Q: Which surface of the Yersinia antirestriction protein, a member of the ArdB family, does this nanobody cover?

The target sequence is: MTNLANNIQTASTVTAIKVPNYQRMDIFPLLFGARHIKGEALIYGHMRKFCTAYNGGHWVIFRLSNGGAYLRPDMETARMGVTSNYFDAEISGDAAGIIVTLYALNVLMWEASGNDNEVLLQRLTNNYDWLKDYASEHSERGFIYRAID

The starting nanobody is: QVQLQESGGGLVQAGGSLRLSCAASGRTLSNYAAGWFRKAPGKEREFVAAISRSGGTTYYADSVKGRFAFSRDNAKNTVYLQMNSLKPEDTAVYYCVASVPMRLRDFEESKVKYWGQGTQVTVSS

Predicted complex (target, then binder):
Amino acid sequence: MTNLANNIQTASTVTAIKVPNYQRMDIFPLLFGARHIKGEALIYGHMRKFCTAYNGGHWVIFRLSNGGAYLRPDMETARMGVTSNYFDAEISGDAAGIIVTLYALNVLMWEASGNDNEVLLQRLTNNYDWLKDYASEHSERGFIYRAID
Amino acid sequence: QVQLQESGGGLVQAGGSLRLSCAASGRTLSNYAAGWFRKAPGKEREFVAAISRSGGTTYYADSVKGRFAFSRDNAKNTVYLQMNSLKPEDTAVYYCVASVPMRLRDFEESKVKYWGQGTQVTVSS
Repeated sequence: MTNLANNIQTASTVTAIKVPNYQRMDIFPLLFGARHIKGEALIYGHMRKFCTAYNGGHWVIFRLSNGGAYLRPDMETARMGVTSNYFDAEISGDAAGIIVTLYALNVLMWEASGNDNEVLLQRLTNNYDWLKDYASEHSERGFIYRAID
Repeated sequence: QVQLQESGGGLVQAGGSLRLSCAASGRTLSNYAAGWFRKAPGKEREFVAAISRSGGTTYYADSVKGRFAFSRDNAKNTVYLQMNSLKPEDTAVYYCVASVPMRLRDFEESKVKYWGQGTQVTVSS
């Protein structure tokens, strides 16, 4: 993208595509590597921590055109609270999914660094950055960025 | 392993400027947030500044805000701390550090993964 020219459409816009159920097993290792079982559990755990109304259900997986991915709960909206960031707001389930996926990635990045697993750390870092890039153009970007700050 | 080496310390008059550099070797620094801590005689080690992996976000201790500027060049695997309007109170050994990305305002000594050797900055009155 040039710093002064506006194309008709930016080719760098990140899009999200729903992953069909038969491909779900491919996405978790892509997102979390060998730690995908813990990664998935961390997503659900953070959702329970941040949203008292959450009590389980089906999650939809989205693949991002830049290489990332995230999970979205089957909720139209969620009241999300992240006390340490002074965040408390009603947001979409999509934004909530982005937030908890970023938190799960960050926890695993700490684990990978602590174990000197640089290959896994690079994978997690790429996925974190790709999801943040998508979030930067999200209609709820202000809420997402406040929640993960 | 990331190995961090600081340079650019020295003696400077109050009101002067110094630029600290920290070069990383062994592994890529771009996977880590970077920071500076300092240790003055008779004081506990304290946080000075942090910068995000991309360099797009910085965070400073109140005592240095407006006087210090933190930047990074990931292509050179190097970070820089420009220190302006130096005061005798800035006299310390300055340590370059690297940590897994987190909220920069919560950049904590206990979570630092890699420490540099330190470089002495002395500000005379």

A: It covers a largely helical surface in the target's C-terminal half, where hydrophobic W110 and L121 lie among acidic E118, D129 and D149. None of these binders has been made or assayed, so every structure and binding effect is a prediction. Numbering runs sequentially along each chain, without an antibody scheme.

Q: What does S to R at position 54, in the binder's CDR2, do?

A: The modelled interaction gets much stronger. S54 has no stable partner, whereas R54 lies against target D129 and forms a salt bridge with D133. A long, positive side chain probably reaches acidic groups that serine cannot. Binder N31 also gains packing and a hydrogen bond with target T125, and the backbone of binder V100 bonds to target N106. This mutant becomes the running best.

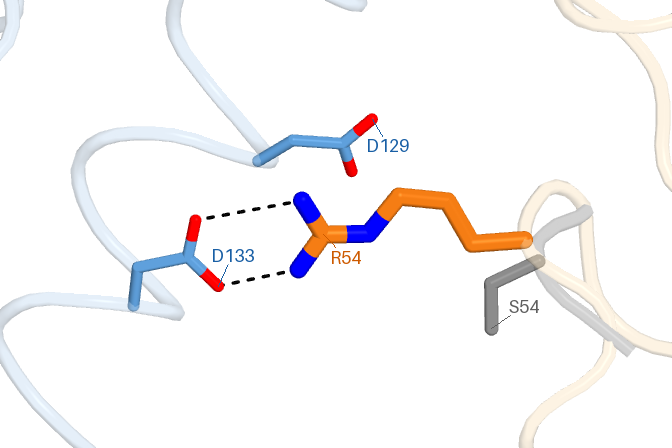
S to R at position 54, with the old side chain gray, the new one orange, and target D129 and D133 blue. Dashes in these pictures mark polar contacts in a single prediction; the text goes by what most predictions agree on, which may be fewer bonds.

Q: And T to S at position 28, in CDR1?

A: It ranks worse, so threonine stays. Neither residue holds a steady contact, leaving no local explanation. Elsewhere, binder R27 stops packing against target D116, binder M102 leaves target L102, and binder K113 loses its hydrogen bond to the backbone of target G114.

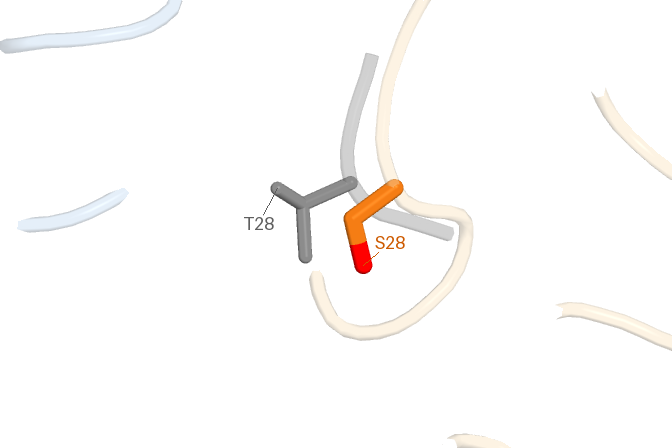
T to S at position 28, with no target residue near enough to draw.

Q: How does K to I at position 113, in CDR3, fare?

A: It is predicted to be neutral. Lysine hydrogen-bonds to the backbone of target G114 and pairs with the charge of D116, while isoleucine rests against target W110. The hydrophobic contact may offset the lost polar ones. The running best keeps lysine.

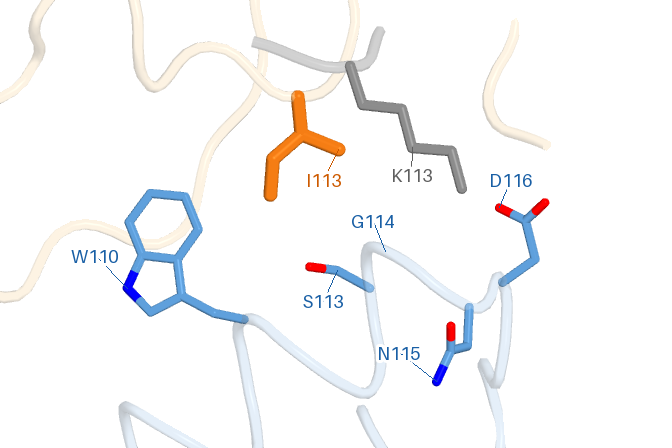
K to I at position 113, beside target W110, S113, G114, N115 and D116.

Q: What about R to L at position 103, also in CDR3?

A: That is predicted to be strongly deleterious and is dropped. R103 hydrogen-bonds to target N85 and lies against N85 and D149. Leucine touches I148 and D149 but gives up N85. Binder N31 also loses its hold on target T125, and binder R27 its packing against target D116. A shorter, branched side chain may fit this site poorly and shift the other loops.

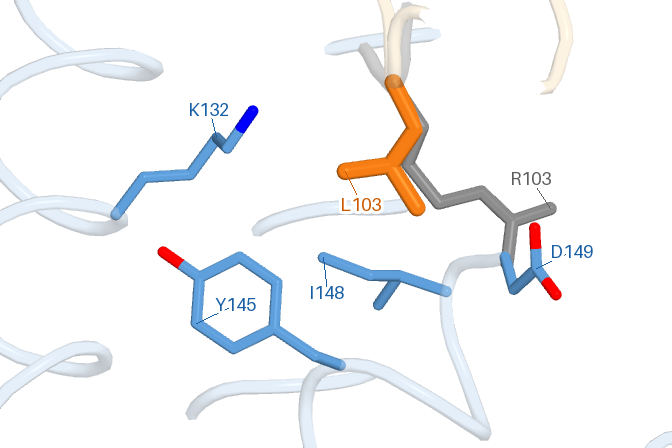
R to L at position 103, with the old binder overlaid on the new pose, near target K132, Y145, I148 and D149.

Q: What happens with V to G at position 100, in the same loop?

A: The modelled interaction gets much weaker, so valine remains. V100 nestles against target M109 and W110, and its backbone hydrogen-bonds to N106 and W110. Glycine only grazes target S113, and binder R27, N31 and M102 lose contacts too. The side chain likely both covers hydrophobic surface and holds the backbone where it can bond.

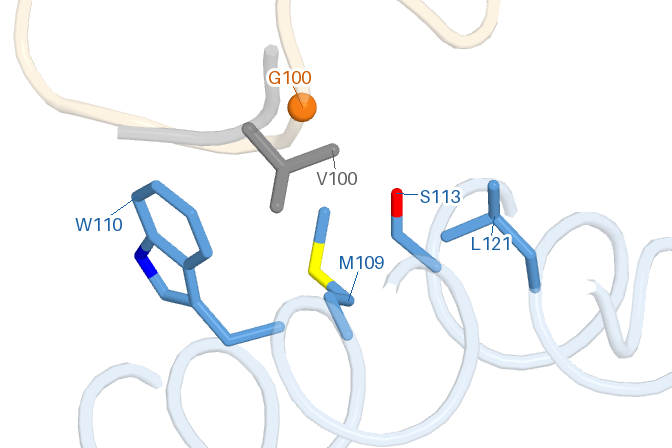
V to G at position 100, with target M109, W110, S113 and L121.

Q: How does R to K at position 53, in CDR2, compare?

A: It scores far below the running best and is discarded. R53 lies along target T125 and forms a salt bridge with D129. The lysine mutant cannot be placed reliably, so its contacts are unknown. Since both residues are positive, arginine's reach or its flat, hydrogen-bonding guanidinium group may be what matters.

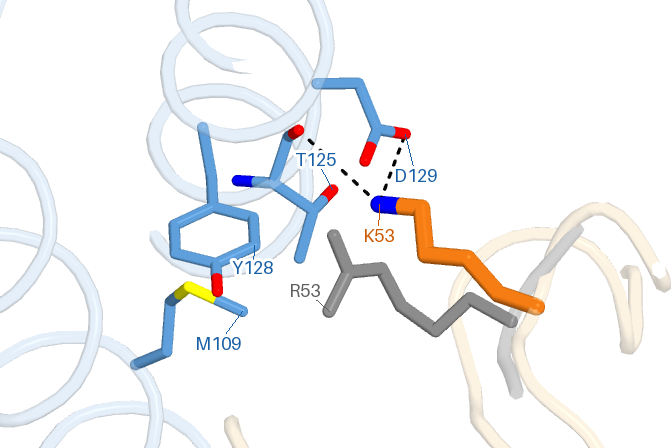
R to K at position 53, with target M109, T125, Y128 and D129.

Q: And R to G at position 27, in CDR1?

A: This mutation is predicted to be beneficial. R27 packs against target D116 and E118, forms salt bridges with both and bonds to the D116 backbone, whereas glycine just brushes E118. Those contacts do not explain the gain. Possibly the salt bridges fail to repay the cost of ordering arginine and stripping its water. G27 joins R54 in the running best.

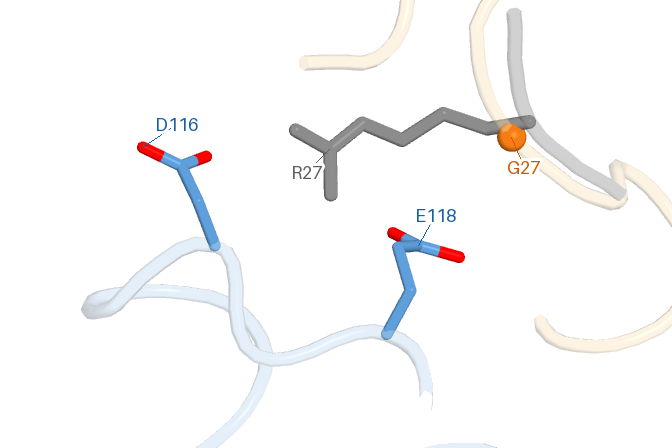
R to G at position 27, beside target D116 and E118.

Q: On that background, what does K to I at position 113 do?

A: Again it ranks about the same, and lysine stays. Here K113 bonds to the backbones of target S113 and G114 and forms a salt bridge with D116. Isoleucine exchanges all that for contact with target W110, apparently an even trade.

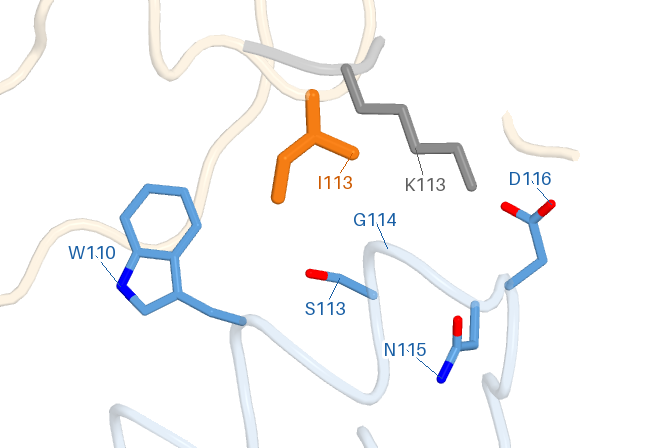
K to I at position 113, shown with target W110, S113, G114, N115 and D116.

Q: And T to S at position 28 on this background?

A: This time it is predicted to be harmless, though it is not adopted. T28 skims target E118 and Q122, and serine has no lasting contact. Hydrogen bonds disappear from binder R103, K113 and Y114 to the target's D149 backbone, G114 backbone and D116, respectively. The contrast with the earlier result suggests that a mutation's effect can depend on its neighbours.

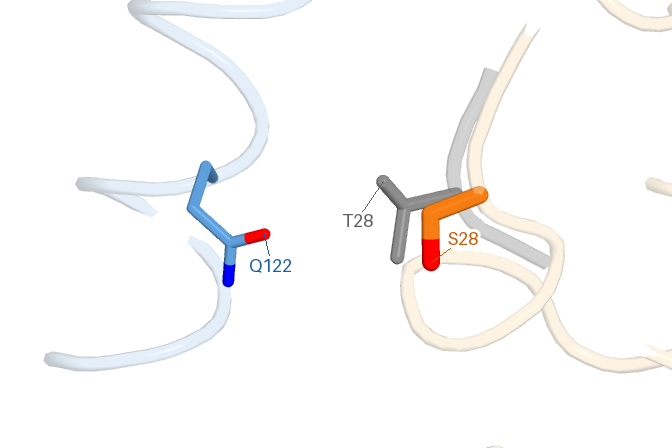
T to S at position 28, near target Q122.

Q: What comes of V to L at position 100?

A: The mutant scores above the running best and replaces it. Leucine keeps valine's backbone hydrogen bonds to target N106 and W110 and its packing against M109 and W110, and it also reaches L121. Together with the glycine result, this suggests that filling the hydrophobic patch more fully helps.

CDR1 adjusts as well. Binder T28 now bonds to target E118 through both backbone and side chain, binder Y32 moves its hydrogen bond from target E118 to S113, and binder N31 lets go of target T125.

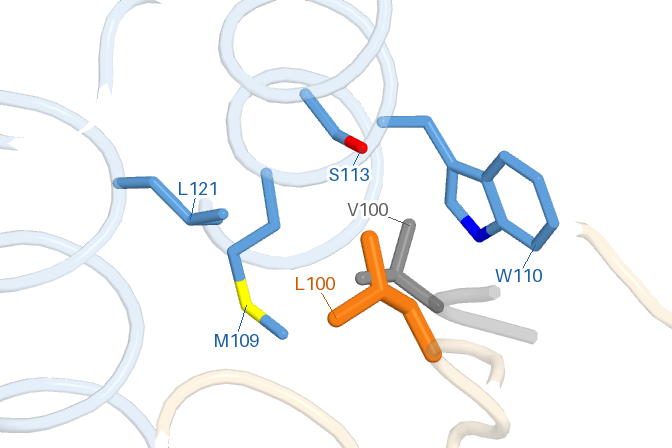
V to L at position 100, with target M109, W110, S113 and L121.

Q: What about K to R at position 113?

A: The modelled interaction is essentially unchanged, so lysine is retained. K113 now rests against target W110 and S113. Arginine keeps the W110 contact and hydrogen-bonds to the backbone and side chain of S113. Such bonds may merely replace those made with water.

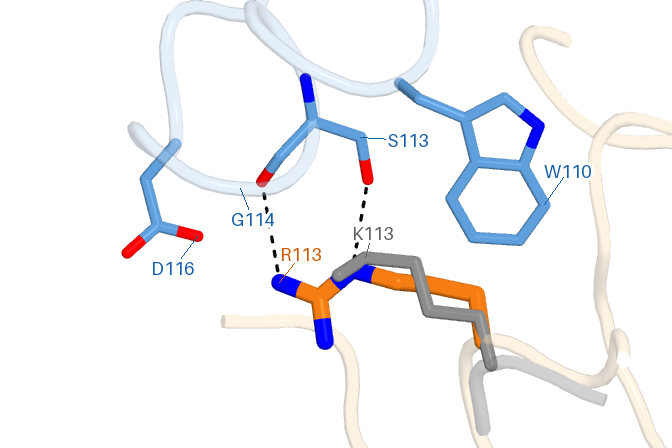
K to R at position 113, beside target W110, S113, G114 and D116.

Q: How does G to M at position 26, in CDR1, turn out?

A: It is predicted to be neutral, and glycine stays. Neither residue engages the target consistently, so the added side chain seems to have nothing to work with.

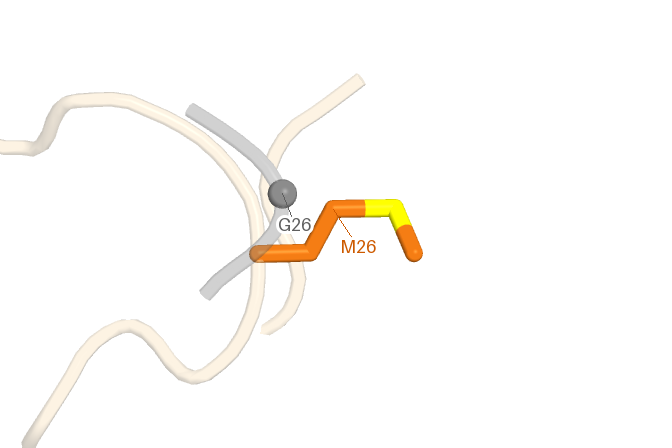
G to M at position 26, with no target residue within drawing distance.

Q: And G to L at position 27?

A: It scores level with the running best, which keeps glycine. Like glycine, leucine makes only glancing contact with target E118. The earlier gain here therefore seems to owe more to removing arginine than to glycine's small size or flexibility.

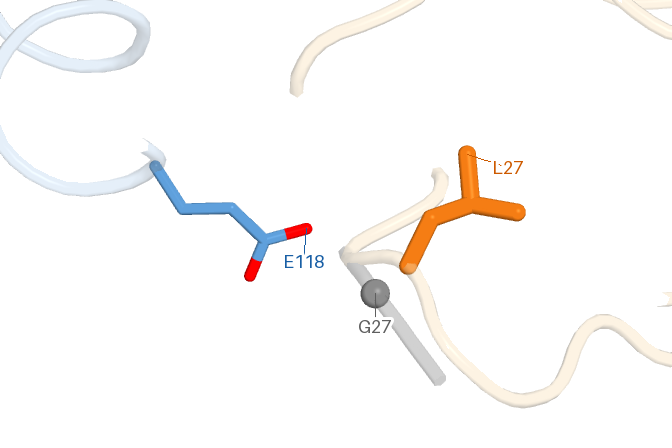
G to L at position 27, near target E118.

Q: What does T to N at position 28 do?

A: The ranking hardly moves, and threonine remains. Asparagine preserves the hydrogen bond from the binder's backbone to target E118 but loses the one from the side chain, which suggests that the latter contributes little.

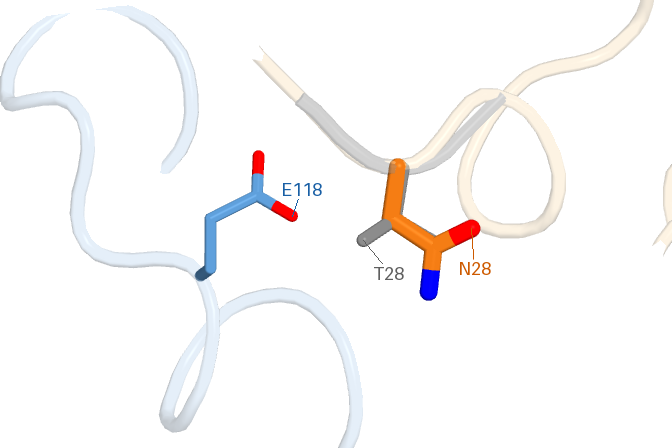
T to N at position 28, beside target E118.

Q: How about R to M at position 103?

A: It is predicted to be harmless but is not carried forward. In the running best, R103 lies against target Y145, I148 and D149, bonds to the Y145 backbone and forms a salt bridge with D149. Methionine keeps only the packing, so the charge appears dispensable. A need for a long, flexible side chain would fit arginine, methionine and leucine alike, although the leucine result comes from an earlier background.

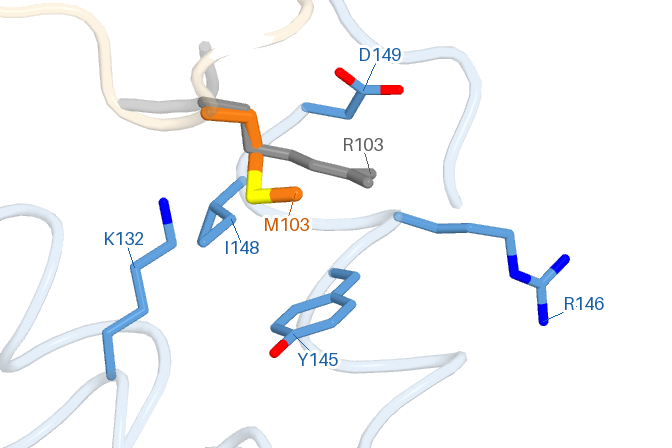
R to M at position 103, with target K132, Y145, R146, I148 and D149.

Q: Which design is best overall?

A: It combines S to R at position 54, R to G at position 27 and V to L at position 100. It ranks far better than the start, and its interface is predicted with confidence.

Its sequence is: QVQLQESGGGLVQAGGSLRLSCAASGGTLSNYAAGWFRKAPGKEREFVAAISRRGGTTYYADSVKGRFAFSRDNAKNTVYLQMNSLKPEDTAVYYCVASLPMRLRDFEESKVKYWGQGTQVTVSS

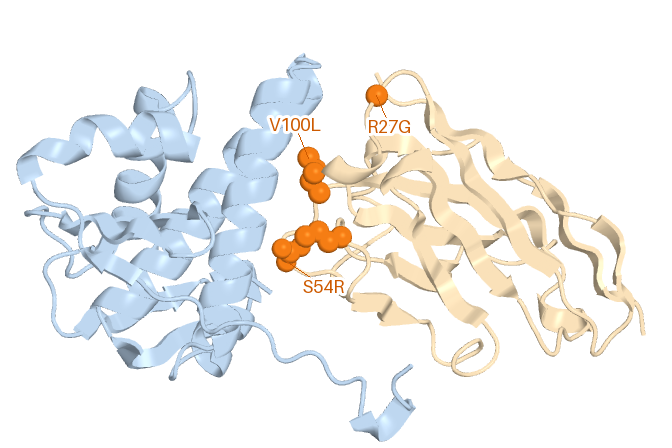
The whole final complex, with the target pale blue, the binder pale orange and the side chains that differ from the start as orange spheres.

Q: What does this target want from a binder?

A: The predictions favor arginines at binder positions 53 and 54, facing target D129 and D133, and leucine at position 100, covering target M109, W110 and L121. At position 103 they favor a long side chain, arginine or methionine, against the target's C-terminus. Binder M102 sits among target L102, Y103, Y128 and I148, and binder N31 and Y32 meet target L121, though no mutant probes their importance.

Binder positions 26 and 113 tolerate the replacements tried, position 27 accepts glycine or leucine, and position 28 gains nothing from leaving threonine. The predictions argue against glycine at 100, lysine at 53, leucine at 103 and, despite its salt bridges, arginine at 27.